Q: The target is a BolA family transcriptional regulator from Pseudomonadota: MQLDLITQIKTKLESCFNYSEVKVSGDGRHFQAVIVSDDFLNKNRIARHKMVYEALGKSMESEIHALSIKTYTVSEWTNIE

The starting design is a 66-residue minibinder: NPPPSDFGPPIPFGDKAGGFSLRELEAILRSLRRLAREEQSPDNRAFLRELIRRAERMIAEVRRAQ

Predicted starting complex, target first:
């Protein structure tokens, strides 16, 4: 069941962003997501977080307990190297 | 070298309190309140206030379950 939720989160995020990468992990209660997408260009961190929250939508709210979110543009991700 | 986080501790999603300790929820609430004070956008501030309300509800739920 928790493995299904990781896949559901990943699939939902992939469907909503023009992504370079989407990584989701978790232990069934706490989940971590890294999203690399140029959809985040010119958005501050609160706006980016709001975009992710809205992408997951109300249908996921009863199933996801906690989600730690990190967002990057492609350039930001590449420069981390 | 993982990149720096754009946000502090995990932000609550959904309506479930399980899996967070009271200490974790209080840290999340403090972070959200700080962000809401600094945020200039009315829409972003309203979003942060909703998260604050959820964290407060979760704290109350954890306290009741003790």
């Amino acid at each position: 069941m928790q493995l299904d939720l990781i896949t559901q989160i990943k699939t939902k995020l992939e469907s909503c962003f023009n992504y370079s990468e989407v990584k989701v992990s978790g232990d069934g209660r706490h989940f971590q997501a890294v999203i690399v997408s140029d959809d985040f260009l010119n958005k501050n961190r609160i706006a980016r977080h709001k975009m992710v929250y809205e992408a997951l939508g109300k249908s996921m709210e009863s199933e996801i307990h906690a989600l730690s979110i990190k967002t990057y543009t492609v350039s930001e991700w590449t420069n981390i190297e | 070298n993982p990149p720096p986080s754009d946000f502090g501790p995990p932000i609550p999603f959904g309506d479930k309190a399980g899996g967070f300790s009271l200490r974790e929820l209080e840290a999340i609430l403090r972070s959200l309140r700080r962000l809401a004070r600094e945020e200039q956008s009315p829409d972003n501030r309203a979003f942060l206030r909703e998260l604050i309300r959820r964290a407060e509800r979760m704290i109350a739920e954890v306290r009741r379950a003790q």

Where is the binding site?

A: It spans the target's helical residues from Arg45 to Glu61, loop residues including Asn44, Ile64 and His65, and strand residues including His30 and Ala66 to Lys70. Every structure and binding effect here is computed, not measured.

Q: The starting binder has no reliable pose, so Phe47, in its second helix, has no known partners. How does F47K change affinity?

A: It probably lowers it, so the start remains the current lead. The pose stays unresolved, leaving no contacts to explain the drop.

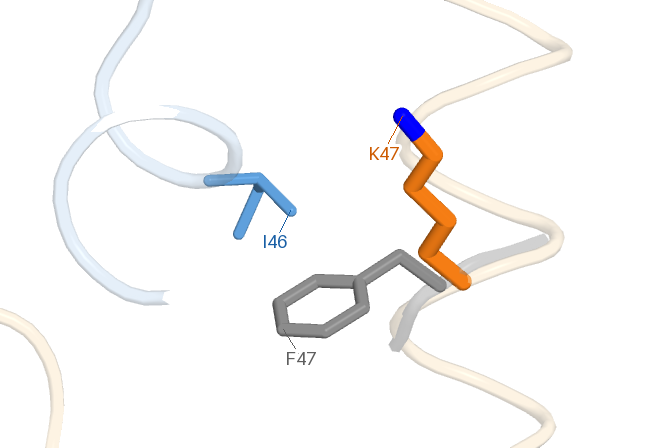
F47K near target Ile46, with the old binder overlaid on the new pose; old side chains are gray, new ones orange and target residues blue. Only one of the repeated predictions is pictured each time, with dashes for its possible hydrogen bonds; a bond that most other predictions lack is treated as absent in the text.

Q: Binder loop residues Pro12 and Gly14 also lack known partners. Can I order P12L+G14S without worrying about losing binding?

A: Yes, predicted binding improves, and this becomes the current lead. A pose emerges, with Leu12 grazing target His65 and Ala66, and Ser14 grazing His65. Such light contacts suggest a change in loop shape may matter, though neither mutation is tested alone.

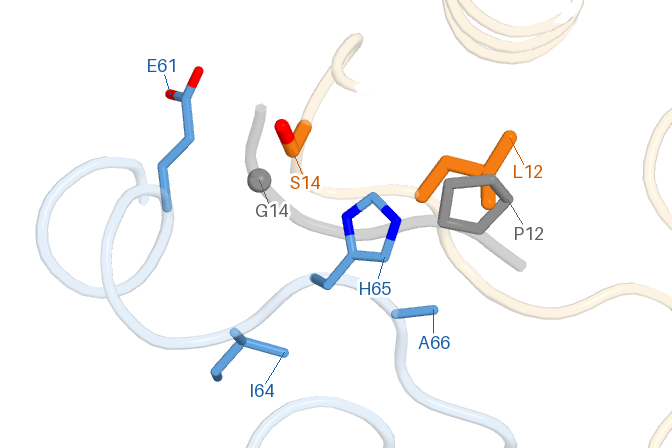
P12L+G14S near target Glu61, Ile64, His65 and Ala66.

Q: In the binder's second helix, Phe47 now rests on target His49, Lys50 and Tyr53, and Leu48 on Ile46. If we introduce F47D+L48I, should we expect improvement?

A: No, expect a decline. The pose becomes uncertain. Replacing a broad aromatic ring with a small charge plausibly spoils the packing, but L48I may contribute.

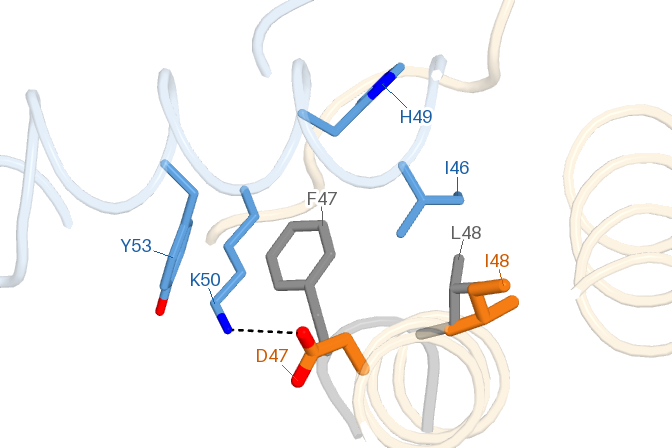
F47D+L48I near target Ile46, His49, Lys50 and Tyr53.

Q: Binder loop residue Pro4 brushes target Arg45. Binder Phe13 nestles against Tyr53, Leu56, Ile64 and Leu67, with a backbone hydrogen bond to His65. Does P4A+F13D bind more tightly than the current lead?

A: No, predicted binding is far weaker, with no dependable pose. A carboxylate is probably costly in that hydrophobic pocket, although P4A's share is unknown.

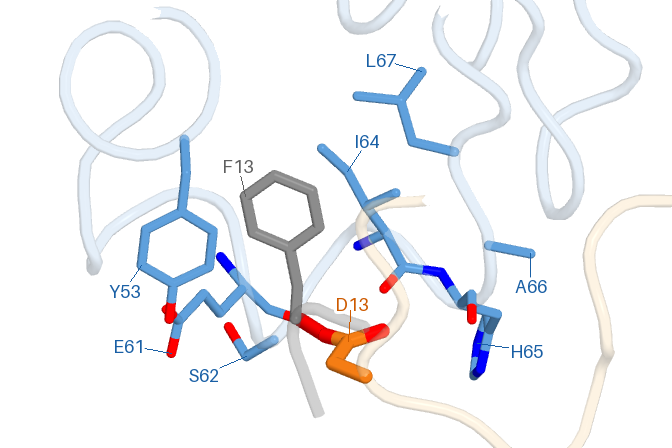
F13D near target Tyr53, Ile64, His65 and Leu67.

Q: In the binder's loops, Pro3 lies against target Tyr72 and Glu76, and Glu39 hydrogen-bonds to target Asn44. Is binding increased, decreased or unchanged by P3K+E39L?

A: Decreased, in the prediction, and the pose is again unresolved. Leucine's side chain cannot make Glu39's hydrogen bond, but either mutation could be responsible.

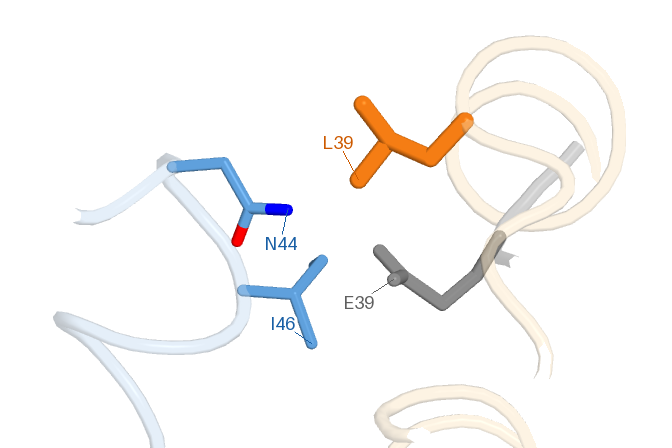
E39L near target Asn44 and Ile46.

Q: Glu50, in the binder's second helix, has no stable contact with the target. How does E50L change affinity?

A: It probably raises it, and the mutation is kept. Leu50 settles against target Tyr53, whose ring likely suits a nonpolar neighbour better than a charged one.

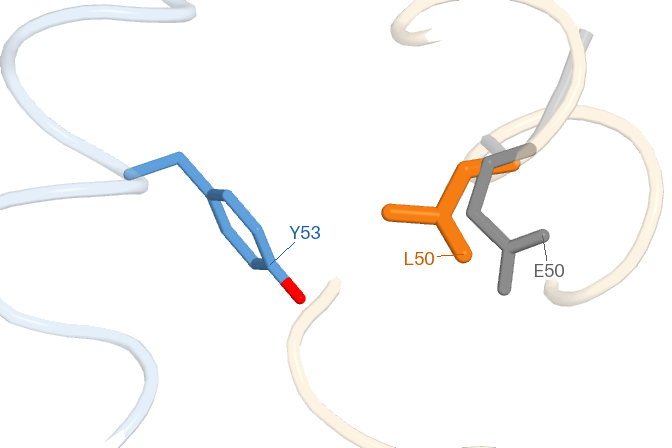
E50L beside target Tyr53.

Q: Binder loop residue Ser5 also lacks a lasting contact. Can I safely order S5Q?

A: Yes, binding should improve, and S5Q joins the current lead. Gln5 lies against target Lys70 and Tyr72 and hydrogen-bonds to the Thr71 backbone, while binder Phe7 gains contact with Gln32. The longer side chain seems to reach a strand that serine cannot.

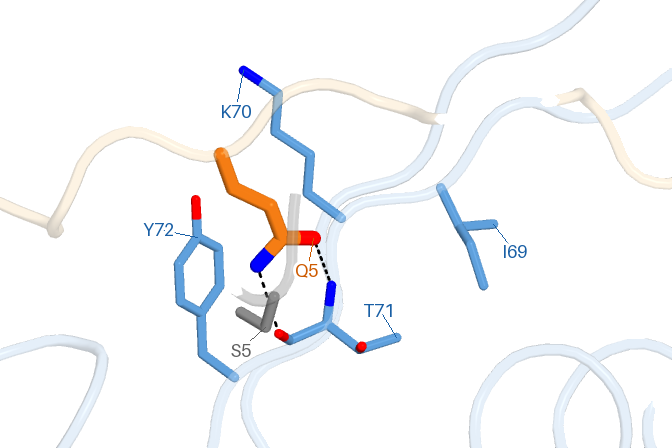
S5Q near target Lys70, Thr71 and Tyr72, with the old binder overlaid on the new pose.

Q: Phe7, in the same binder loop, covers target Gln32, Ser68, Ile69 and Lys70. Should we expect F7R to improve the binder?

A: No, expect a decline. Arg7 only skims target His49 and Ile69, and new contacts from binder Pro3 to Ile80 and Asp6 to Arg45 do not compensate. A positive charge may sit poorly near target Lys70.

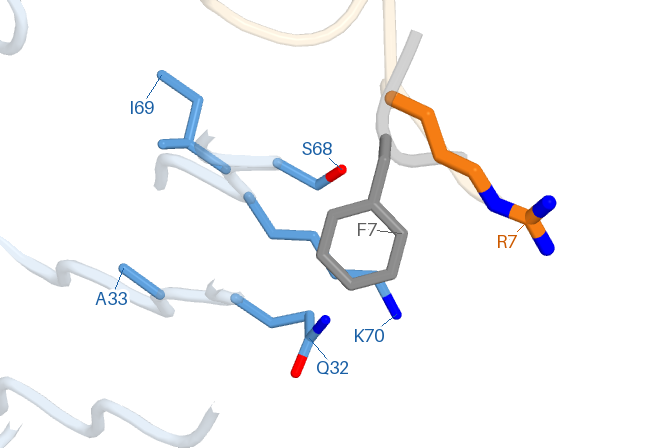
F7R near target Gln32, Ser68, Ile69 and Lys70.

Q: Phe7 therefore keeps those contacts, and Leu35, in the binder's first helix, touches target Ile46. Does F7P+L35D bind more tightly?

A: Yes, it is predicted to, and both mutations carry forward. Pro7 rests on target Lys70, while Asp35 keeps the Ile46 contact and adds a salt bridge to Arg45. Charge pairing and a stiffer loop could each help; this round cannot separate them.

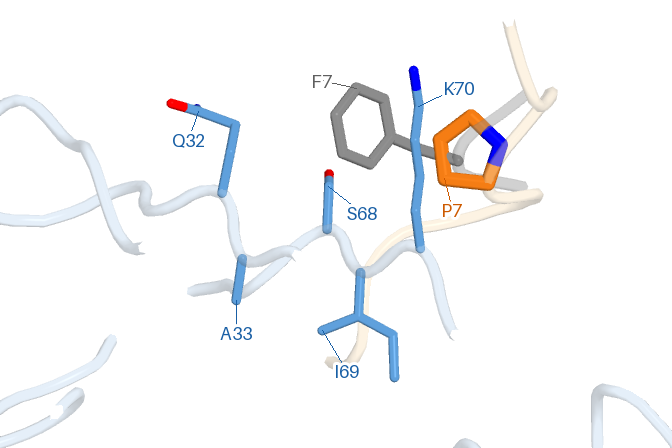
F7P near target Gln32, Ser68, Ile69 and Lys70.

Q: Binder Phe13 still holds its pocket and its bond to target His65, while binder loop residue Ser41 has no regular partner. How would you classify F13P+S41D?

A: Predicted binding is greatly decreased. Pro13 touches only target Glu61 and Ile64, and Asp41 finds no partner. Binder Pro2 leaves Trp77, and Gln5 leaves Lys70 and Thr71. The vacated pocket is the likelier cause, though two residues change.

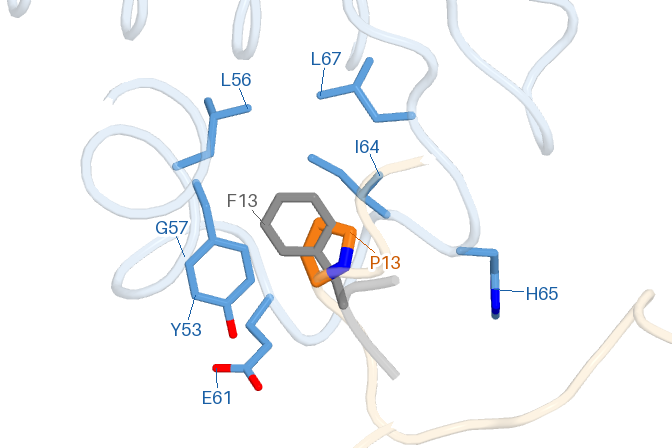
F13P near target Tyr53, Leu56, Glu61, Ile64 and Leu67.

Q: Starting from those same Phe13 contacts, how does F13P alone change affinity?

A: It probably lowers it sharply, so this mutation suffices for a large loss. Pro13 touches target Ile64 and His65, but the backbone bond disappears. Binder Ile11 also loses His49, Lys16 loses His65, and Phe20 loses His30. Proline is small and has no backbone NH, so it likely fails at both filling the pocket and pairing with the target's backbone.

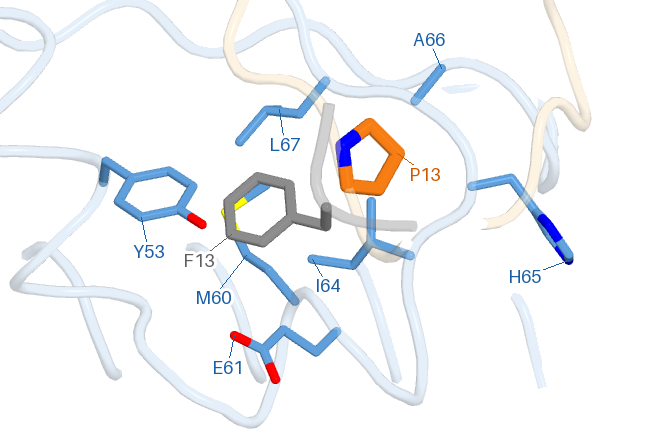
F13P near target Tyr53, Ile64, His65 and Leu67.

Q: The backbone of binder loop residue Gly18 hydrogen-bonds to target His65. Can I order G18A without losing binding?

A: Yes, binding should hold steady, though the current lead stays as it is. Ala18 keeps the bond, suggesting there is room for a methyl group. New hydrogen bonds from binder Pro7's backbone to His49 and Ser14 to His65 bring no clear predicted gain.

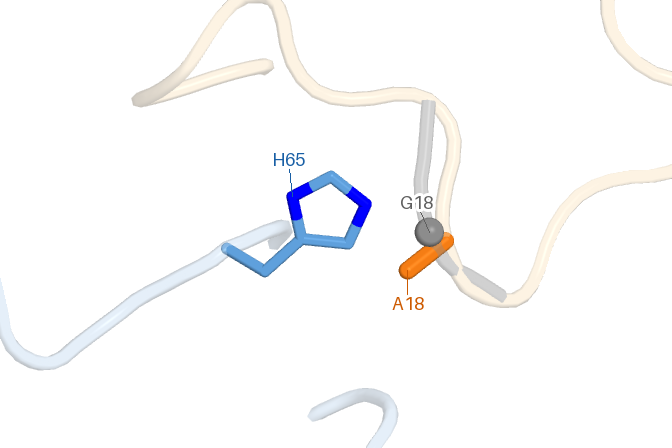
G18A beside target His65.

Q: With binder Phe13 in its pocket and both it and Gly18 bonded to target His65, should we expect improvement from F13P+G18A?

A: No, expect a steep decline. Ala18 retains its bond, but Pro13 reaches only target Glu61 and Ile64, and binder Pro2 loses Trp77. The single mutations point to F13P as the cause.

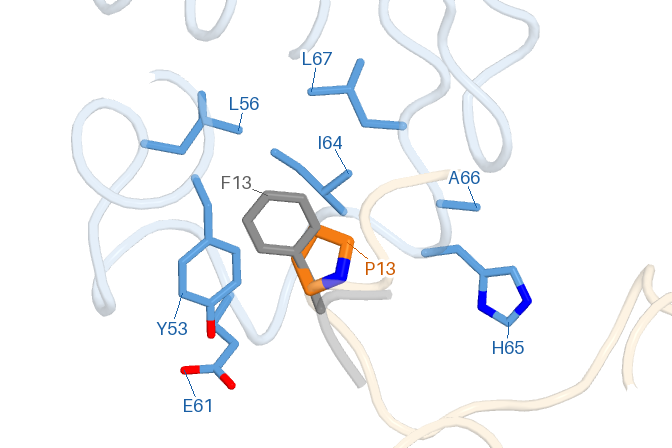
F13P near target Tyr53, Leu56, Glu61, Ile64 and His65.

Q: Binder Pro3 now just grazes target Tyr72, and Val would replace Ile59, which has no persistent contact from the binder's second helix. Does P3N+I59V bind more tightly?

A: Yes, the prediction is tighter binding, making this the current lead. Neither new residue holds onto the target. Binder Pro7 gains a backbone hydrogen bond to His49, while Pro2 loses Trp77 and Gln5 loses Lys70 and Thr71. These contacts do not explain the improvement.

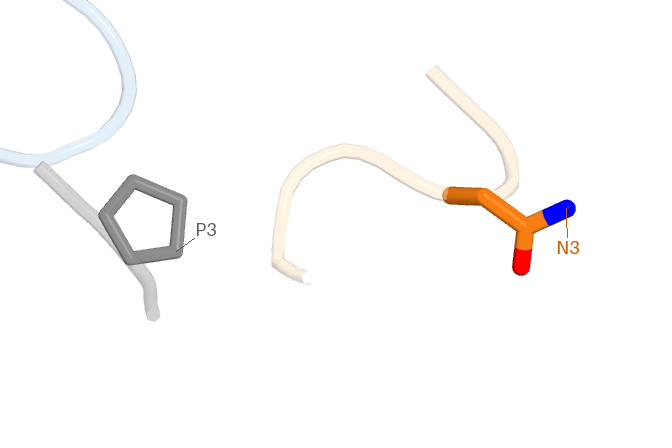
P3N with the old binder overlaid on the new pose and no target residue close enough to draw.

Q: Binder Phe13 now touches target Glu61 as well, and Gly18's backbone bonds to target His30. How would you classify F13P+G18A on this lead?

A: Modelled binding is greatly decreased. Pro13 merely brushes target His65, and Ala18 has no steady partner. Binder Pro10 loses Ser68 and Phe20 loses His30, suggesting again that the loop depends on Phe13 as an anchor.

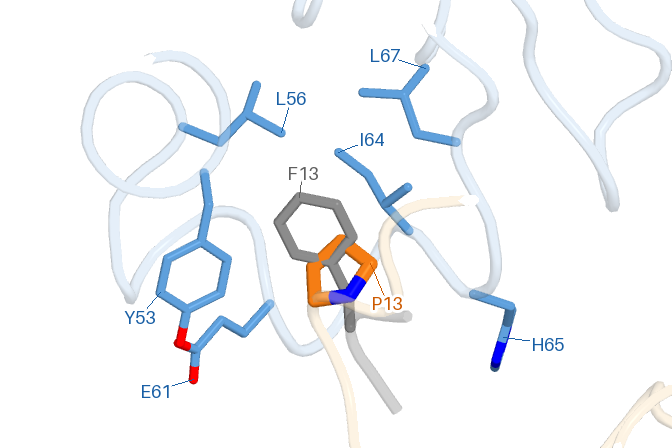
F13P near target Tyr53, Leu56, Ile64, His65 and Leu67.

Q: Binder Gly18 still bonds to target His30, and Leu32, in the binder's first helix, makes no consistent contact. How does G18A+L32W change affinity?

A: It probably lowers it. Ala18 bonds to target His65 instead, and Trp32 presses against Ile46 and His49. Binder Pro2 gains contact with Arg45, while Pro9 and Ser14 gain hydrogen bonds to His49 and His65. Added contacts do not explain a decline. The bulky tryptophan may disturb the fit, but G18A is not tested alone on this lead.

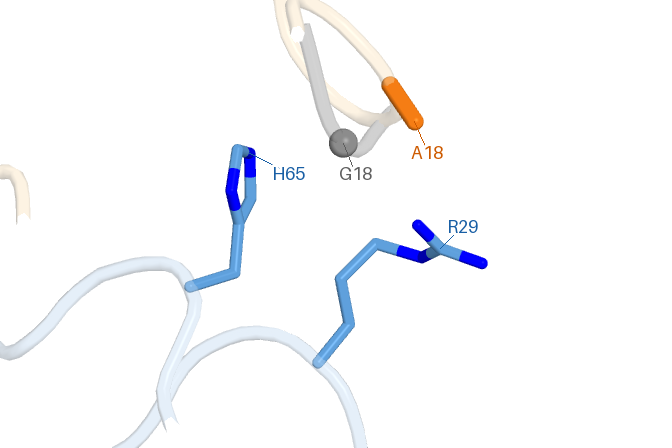
G18A near target Arg29 and His65.

Q: Which design is best overall?

A: The one carrying P3N+S5Q+F7P+P12L+G14S+L35D+E50L+I59V. It is predicted to bind far better than the start, with a well-defined interface: NPNPQDPGPPILFSDKAGGFSLRELEAILRSLRRDAREEQSPDNRAFLRLLIRRAERMVAEVRRAQ

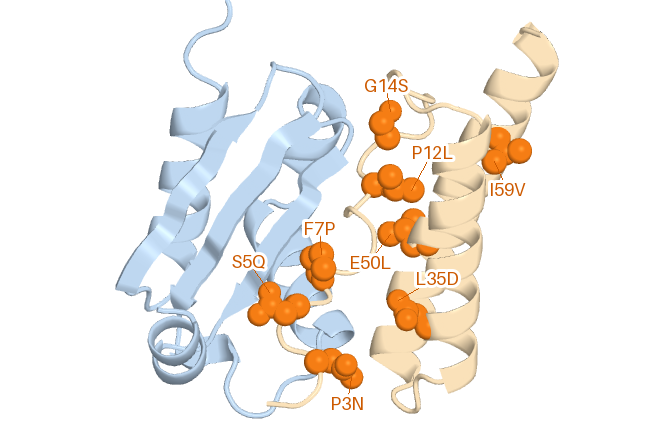
The final complex, with the target pale blue, the binder pale orange and side chains that differ from the start as orange spheres.

Q: What does this target want from a binder?

A: The predictions favor a loop that pairs with the target's backbone, through binder Ile11 with Leu67 and Phe13 with His65. Both positions carry hydrophobic side chains: Ile11 meets target His49, Val52, Tyr53 and Ile69, while Phe13's ring fills the pocket formed by Tyr53, Leu56, Ile64 and Leu67. Binder Phe20 adds packing against His30 and Ala66.

On the target's helical face, they favor nonpolar cover from binder Phe47, Leu48 and Leu50, spanning Ile46 to Tyr53. Polar pairs surround it: binder Asp35 with target Arg45, Glu39 with Asn44, and Arg54 with Tyr53 and Glu61. None of those pairs is tested in isolation.

Above all, the predictions argue against proline at binder position 13. They also disfavor arginine at 7, a charge at 47, glutamate at 50 and, from paired mutations only, aspartate at 13 and tryptophan at 32. Extra contacts alone do not guarantee better predicted binding.